# Side-chain fit between a nanobody and an acyl-CoA thioesterase

This site on an acyl-CoA thioesterase poses a mixed chemical problem. Nonpolar side chains on its strands and loops lie beside lysines and arginines, so a binder has to cover a greasy surface while accommodating positive charge. The binder here is a 112-residue nanobody. All structures and binding effects described are computed rather than measured.

Target sequence: MNTFTKNIVVTQNNLDQLNHVNNVQYVQWVQDIAEQHWYKETTEAIRSTYFWVMINHYIEYKKEAKLGETIIVTTYVKETKGVKSTRIVEFSNLEDTLLAKSTTQWCFIDAKSKRPIRIPKDIAQIFS

Starting nanobody: EVQLVESGGGLVQAGGSLRLSCVASGISSSLDIMAWYRQPPGNERDWVATIVVPVKFYADSVKGRFTVSRDNAKNTLYLQMNSLEPEDTATYYCWDFEREIWGQGTLVTVSS

Backbone model:
């Protein structure tokens, strides 16, 4: 299973009025890491040919994170079926405690026709 | 087990309007990734519109005249067709991209 991991150190700009990482900030990080994983594994030719549309986003917030903490962000594609892909993003601290977990569903679009297409086998295999 | 049933077709004069419905039955599931196609008499099935909720895409020939929408509570996909032209005469089908099934079709005839 192809996983992508990065570390983020919590800064003041990430905090809400309770001095915890803002829930909206997690949503932005989900978008960022999904895009980074896509760019890492694909060529410019692939990215000019196809794009993704997010259908929905489910996120659970398990434990707060505070200024100066390191968050380990891990993402992978859980399932690919037809035109649709399901992506997981997990946020953990250095003690391996889950802070938040995101599930997103994405539809695969041909950029020229702007229509959903079945995810090509070579694209699906990159993230399997 | 899941079926798509189109309705709302009929005879209409050029310049008129119709609203097509596509009702999904069988399984209570979201209609998130759906399309309308049409097949003119004696021709191949042509793409009309797609909804990937909430994003919508249209064929150039219908852009600005047709609107795709859905009512998830009623498991129904709609196609609002305005300013109809004789060239819009076709059997209209809905397509479910996730389940890969077609409806049975509803005939639209636009008279001049």
């Amino acid at each position: 299973m192809n996983t992508f991991t990065k570390n983020i150190v919590v800064t003041q700009n990430n905090l809400d009025q309770l001095n915890h990482v803002n829930n909206v900030q997690y949503v932005q990080w989900v978008q960022d890491i999904a895009e980074q994983h896509w760019y890492k594994e694909t060529t410019e030719a692939i990215r000019s040919t196809y794009f993704w549309v997010m259908i929905n986003h489910y996120i659970e917030y398990k434990k707060e994170a505070k200024l100066g903490e390191t968050i380990i962000v891990t993402t992978y594609v859980k399932e690919t079926k037809g035109v649709k892909s399901t992506r997981i993003v997990e946020f953990s601290n250095l003690e391996d405690t889950l802070l938040a977990k995101s599930t997103t569903q994405w539809c695969f679009i041909d950029a020229k026709s702007k229509r959903p297409i079945r995810i090509p086998k070579d694209i699906a295999q990159i993230f399997s | 087990e899941v079926q798509l049933v189109e309705s709302g077709g009929g005879l209409v004069q050029a310049g008129g309007s119709l609203r097509l419905s596509c009702v999904a039955s069988g399984i209570s599931s979201s209609l998130d990734i759906m399309a309308w196609y049409r097949q003119p008499p004696g021709n191949e099935r042509d793409w009309v519109a797609t909804i990937v909720v909430p994003v919508k895409f249209y064929a150039d020939s219908v852009k600005g005249r047709f609107t795709v929408s859905r009512d998830n509570a009623k498991n129904t996909l709609y196609l609002q067709m305005n300013s109809l032209e004789p060239e819009d005469t076709a059997t209209y089908y809905c397509w479910d991209f996730e389940r890969e099934i077609w409806g049975q079709g509803t005939l639209v005839t636009v008279s001049s």

Residues are numbered sequentially along each chain, without an antibody numbering scheme. Each mutant is made from the working design, the best so far, and compared with it.

At the start, the binder's Ile33, Thr50, Val52 and Phe97 gather around target Pro116, while its Glu98 and Glu100 pair with target Lys84 and Arg118.

## The CDR2 rim

Following p.Val53Tyr in CDR2, the complex shows essentially unchanged predicted binding. The binder's valine only grazes target Met54 and Ile55, and tyrosine does the same. The larger ring appears to find no extra surface to cover, and valine stays.

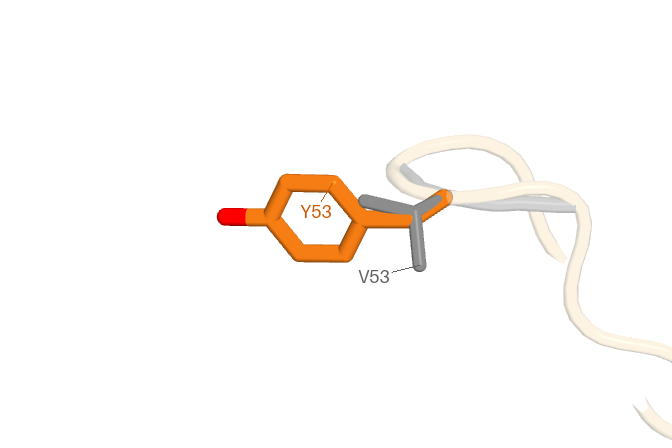
Close-up of p.Val53Tyr, old side chain gray and new one orange, with no target residue (otherwise blue) near enough to be drawn. Dashes in these pictures mark polar contacts in a single prediction; the text follows the consensus of the predictions, so the two can differ.

Also in CDR2, p.Phe57His leaves predicted binding about where it was. Both rings lie against target Lys114. A smaller, more polar flat side chain seems to serve as well beside this lysine, but offers no advantage, so phenylalanine stays.

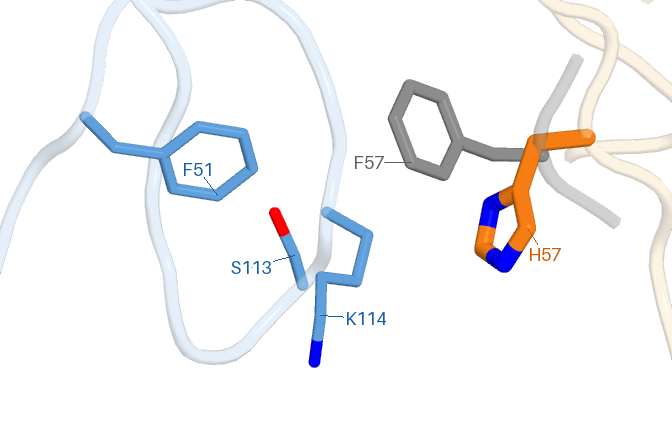
Close-up of p.Phe57His with target Phe51, Ser113 and Lys114.

## The nonpolar patch and its charged border

With p.Ile33Met in CDR1, the binder is expected to underperform the working design. Isoleucine touches target Ile55, Val83, Cys107 and Pro116. Methionine reaches target Lys84 but gives up Pro116, and binder Glu98 loses its packing against that lysine. The flexible, unbranched chain probably fills this space less neatly, although it is still hydrophobic.

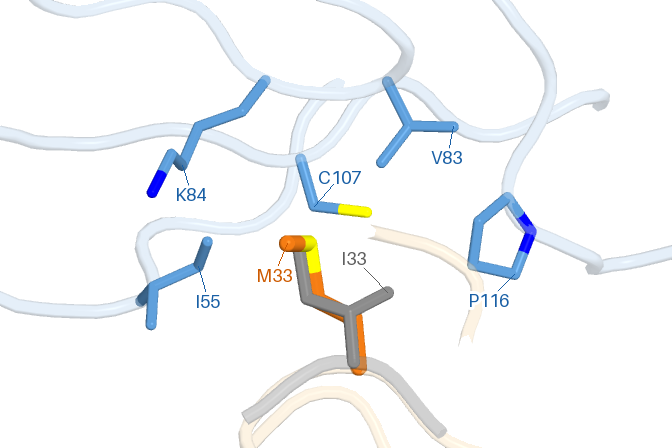
Close-up of p.Ile33Met with target Ile55, Val83, Lys84, Cys107 and Pro116.

Next to the working design, the CDR3 mutant p.Glu100Asp is predicted to bind worse. Both acids form a salt bridge with target Arg118, so the contacts do not explain the loss. Aspartate is one methylene shorter and may make the pairing with less favorable geometry. Glutamate is retained.

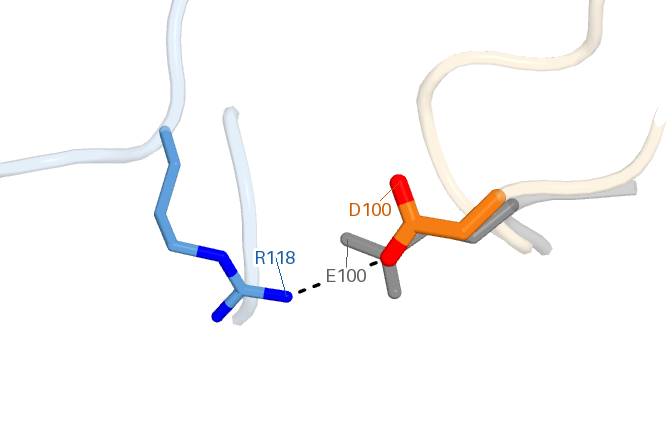
Close-up of p.Glu100Asp with target Arg118.

For p.Phe97Ile, also in CDR3, the computed strength of binding shrinks. Phenylalanine spans target Val83 and Pro116, whereas isoleucine reaches only the proline. Binder Ile33 picks up target Lys84, evidently without making up the difference. A broad ring seems better suited to this surface than a short, branched chain.

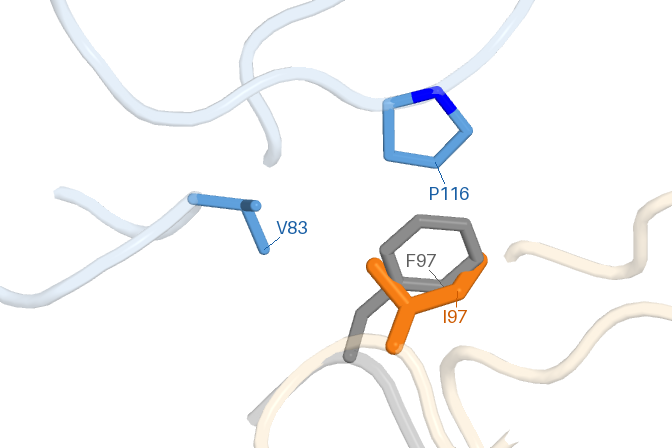
Close-up of p.Phe97Ile with target Val83 and Pro116.

The CDR1 mutant p.Ile33Pro is expected to bind far less tightly than the working design. It yields no reliable bound arrangement, so nothing can be said about what replaces isoleucine's contacts with target Ile55, Val83, Cys107 and Pro116. Proline has less reach, lacks a backbone NH and restricts the chain, any of which could disturb the fit.

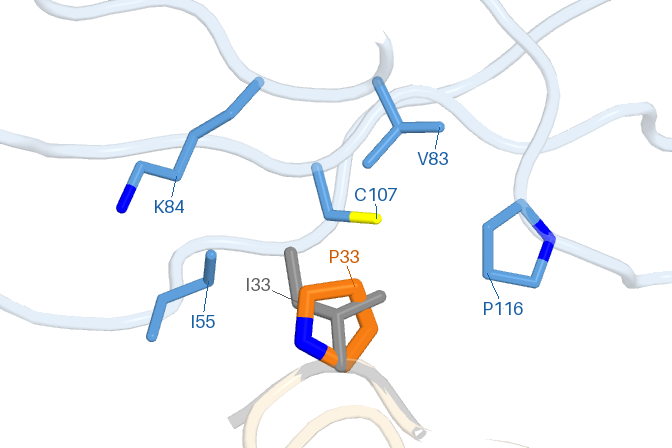
Close-up of p.Ile33Pro laid onto the earlier design's pose, with target Ile55, Val83, Lys84, Cys107 and Pro116.

Following p.Ile33Lys at the same position, predicted binding is severely impaired. Here too, the binder cannot be placed with confidence. Lysine would bring a positive charge into the nonpolar space that isoleucine fills, close to target Lys84. The cost of stripping water from that charge is a plausible cause.

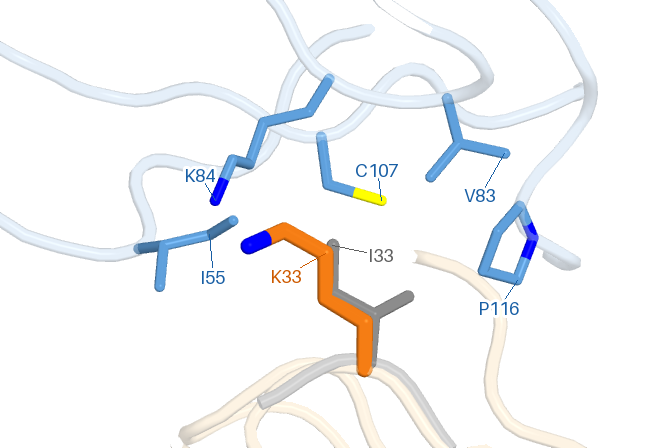
Close-up of p.Ile33Lys laid onto the earlier design's pose, with target Ile55, Val83, Lys84, Cys107 and Pro116.

In CDR3, p.Phe97Tyr strengthens predicted binding. Tyrosine covers target Val83 and Pro116 just as phenylalanine does, and no new hydrogen bond appears, so the contacts leave the gain unexplained. The hydroxyl may suit the polar surroundings while the ring preserves the packing. Tyr97 is carried into the working design.

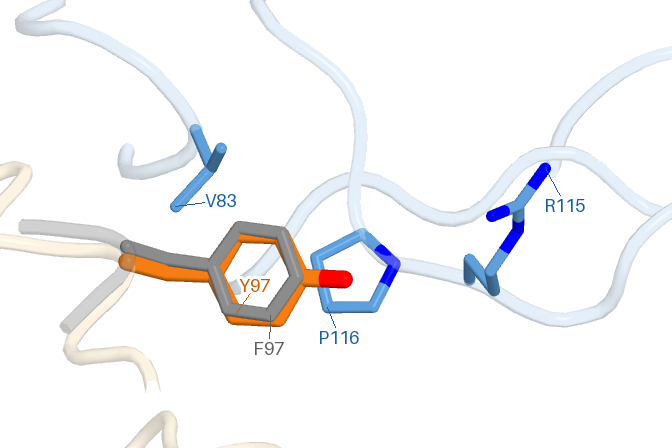
Close-up of p.Phe97Tyr with target Val83, Arg115 and Pro116.

With p.Tyr97Arg, the binder is predicted to fall behind this updated working design. Arginine still touches target Val83, but trades packing against Pro116 for a hydrogen bond to that residue's backbone. Binder Ile33 meanwhile loses target Val83 and gains Lys84. The hydrogen bond apparently does not repay the loss of the ring, and added positive charge may be unwelcome on this basic surface.

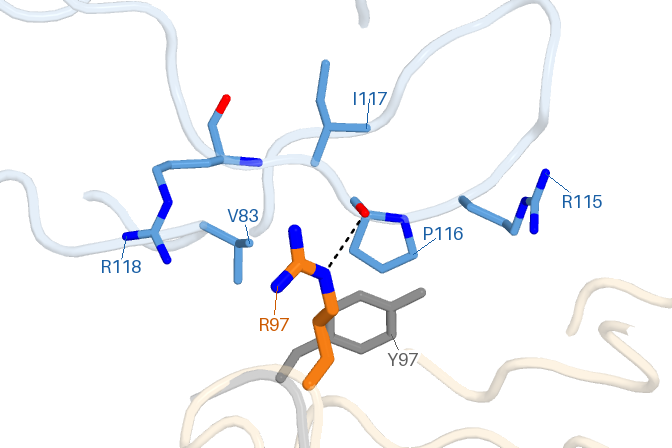
Close-up of p.Tyr97Arg with target Val83, Arg115, Pro116, Ile117 and Arg118.

## CDR1 and CDR2 around the patch

Compared with the working design, the CDR2 mutant p.Thr50Tyr binds far worse in the predictions. Threonine rests against target Pro116. Tyrosine contacts target Lys114, Arg115 and Pro116 and hydrogen-bonds to the Lys114 backbone, while binder Phe57 loses its hold on that lysine. The bulky ring probably crowds a space suited to a small residue, a reminder that added contacts need not mean a better fit.

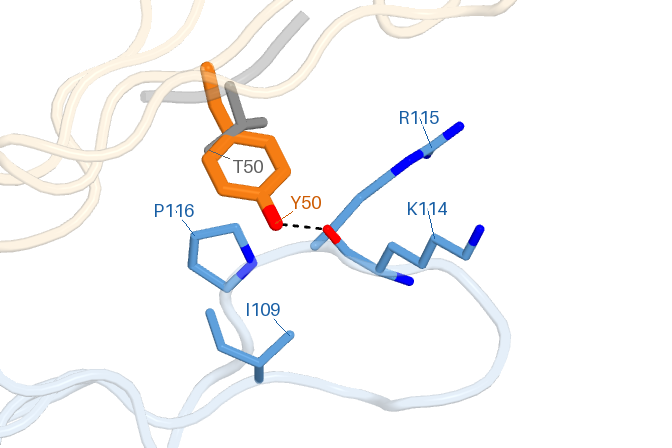
Close-up of p.Thr50Tyr with target Ile109, Lys114, Arg115 and Pro116.

For p.Ser28Thr in CDR1, predicted binding holds at about the same strength. Neither residue makes a lasting contact with the target, so the extra methyl group seems to have nothing to act on. Serine stays.

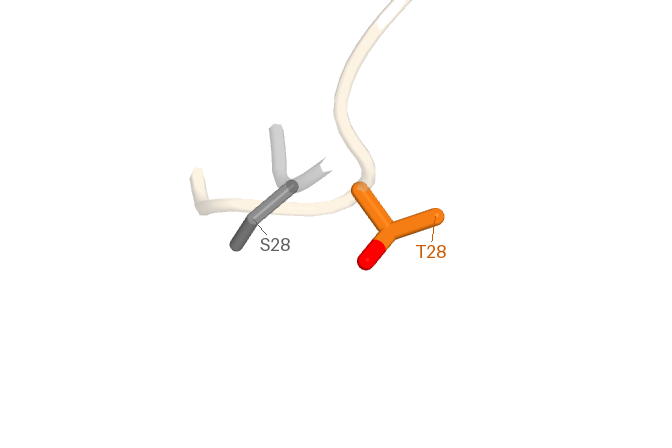
Close-up of p.Ser28Thr, with no target residue near enough to be drawn.

The CDR1 mutant p.Ile33Leu is expected to bind less tightly than the working design. Leucine keeps target Ile55 and Cys107 and adds Lys84, but lets go of Val83 and Pro116. Binder Tyr97 also loses target Val83. Since leucine and isoleucine are isomers, the result points to shape: moving the branch one carbon outward appears to unsettle both this residue and its neighbor.

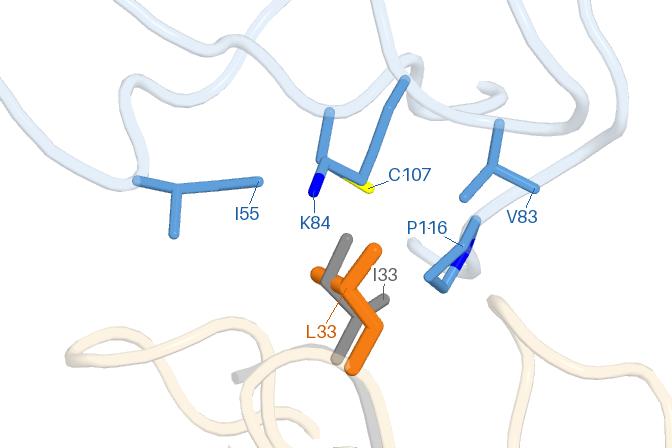
Close-up of p.Ile33Leu with target Ile55, Val83, Lys84, Cys107 and Pro116.

Following p.Pro54Thr in CDR2, the complex shows improved binding in the predictions. Neither proline nor threonine touches the target steadily, but the adjacent binder Val53 now settles against target Ile55. The effect is probably indirect, with removal of proline's backbone constraint letting the loop sit closer. Thr54 joins Tyr97 in the working design.

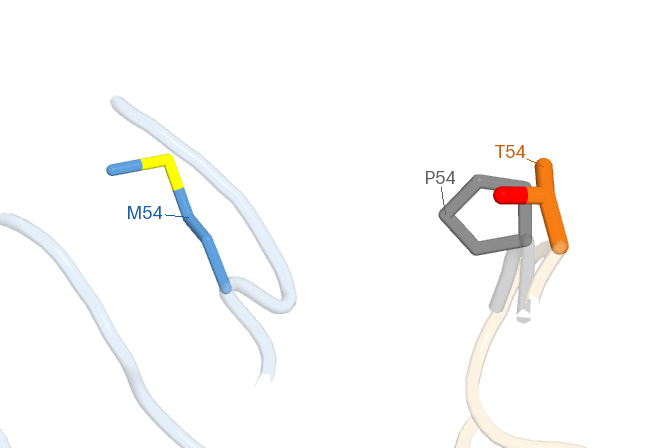
Close-up of p.Pro54Thr with target Met54.

Back in CDR1, p.Ile33Tyr sharply weakens predicted binding. In the working design, isoleucine now touches target Lys84 as well as Ile55, Val83, Cys107 and Pro116. The tyrosine mutant gives no dependable picture of the complex. Its ring is probably too large for a space where even methionine and leucine fit less well.

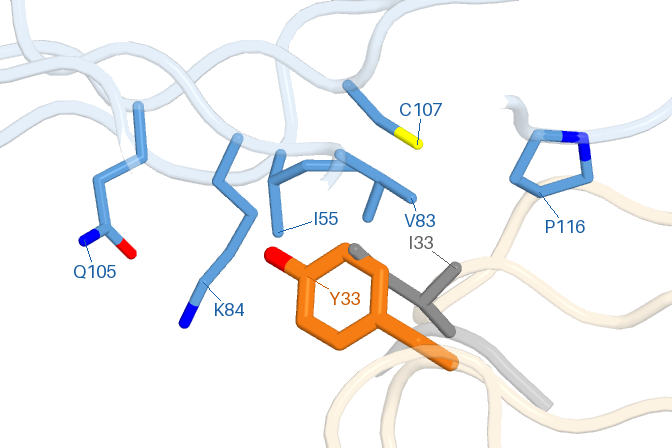
Close-up of p.Ile33Tyr laid out with target Ile55, Val83, Lys84, Gln105, Cys107 and Pro116.

## Facing the target's basic loops and strands

As long as p.Glu98Trp is included in CDR3, the binder is predicted to underperform the working design. Glutamate both lies along target Lys84 and forms a salt bridge with it. Tryptophan contacts target Lys81 and Lys84 but cannot pair with their charges. The salt bridge appears to be worth more than the added aromatic surface, and glutamate stays.

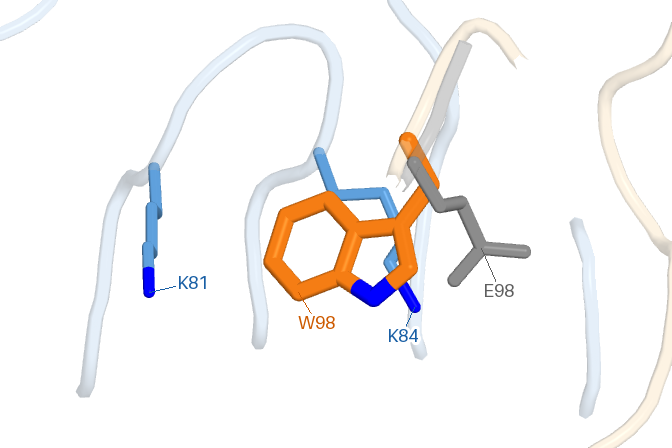
Close-up of p.Glu98Trp with target Lys81 and Lys84.

Next to the working design, the CDR3 mutant p.Tyr97Leu is predicted to bind much worse. Leucine touches target Val83 and Pro116, as tyrosine does, but binder Ile33 loses Val83. That change alone hardly explains so large a drop. Together with the isoleucine and arginine results, it suggests that an aromatic ring at position 97 both covers the target and supports the surrounding packing.

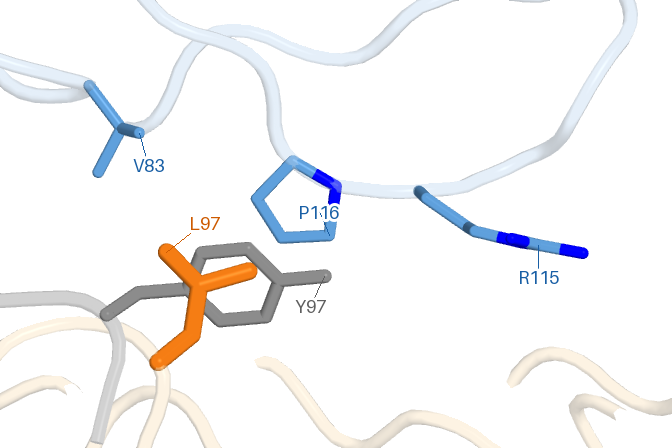
Close-up of p.Tyr97Leu with target Val83, Arg115 and Pro116.

For p.Thr50Glu in CDR2, computed binding strength falls steeply. Glutamate leaves target Pro116 and lies against Arg115 without forming a salt bridge. Binder Val52 gains target Ile109 and Pro116, but binder Ile33, Val55 and Phe57 lose target Val83, Val53 and Phe51, respectively. As with tyrosine, a larger side chain here seems to displace other contacts, and glutamate may also pay for a poorly compensated charge.

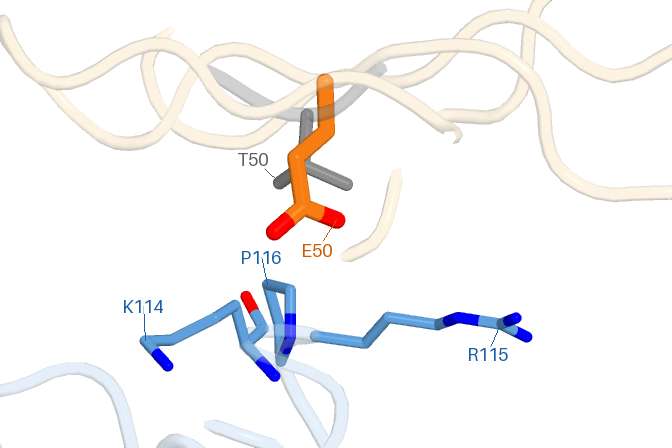
Close-up of p.Thr50Glu with target Lys114, Arg115 and Pro116.

## What this target wants

The best design overall carries p.Pro54Thr + p.Phe97Tyr. It is predicted to bind far better than the starting nanobody, and its interface is modelled with confidence.

Final nanobody: EVQLVESGGGLVQAGGSLRLSCVASGISSSLDIMAWYRQPPGNERDWVATIVVTVKFYADSVKGRFTVSRDNAKNTLYLQMNSLEPEDTATYYCWDYEREIWGQGTLVTVSS

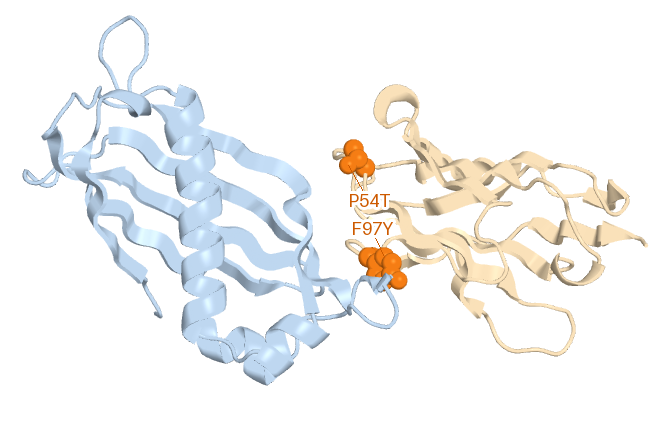
The whole final complex, with the target pale blue, the binder pale orange and the side chains changed from the start as orange spheres.

The predictions favor a closely fitted nonpolar center over target Ile55, Val83, Cys107 and Pro116. Binder position 33 prefers isoleucine to every replacement tried, including those of similar size. Position 97 wants an aromatic ring, with tyrosine ahead of phenylalanine. Position 50 favors the small threonine over either larger residue tried.

At the border, the predictions favor binder Glu98 facing target Lys84 and binder Glu100 facing target Arg118, where aspartate is not an equal substitute. In CDR2 they prefer threonine to proline at position 54, apparently because it helps the neighboring residue pack. Binder positions 28, 53 and 57 each tolerate the one substitution tried, without a gain. Binder Asp32, Trp47, Val52 and Val55 also contact the target, but their preferences are untested.

The changes to avoid, on these predictions, are proline, lysine or a large ring at binder position 33, bulk at position 50, loss of the ring at position 97, and trading the salt bridge at position 98 for more surface contact.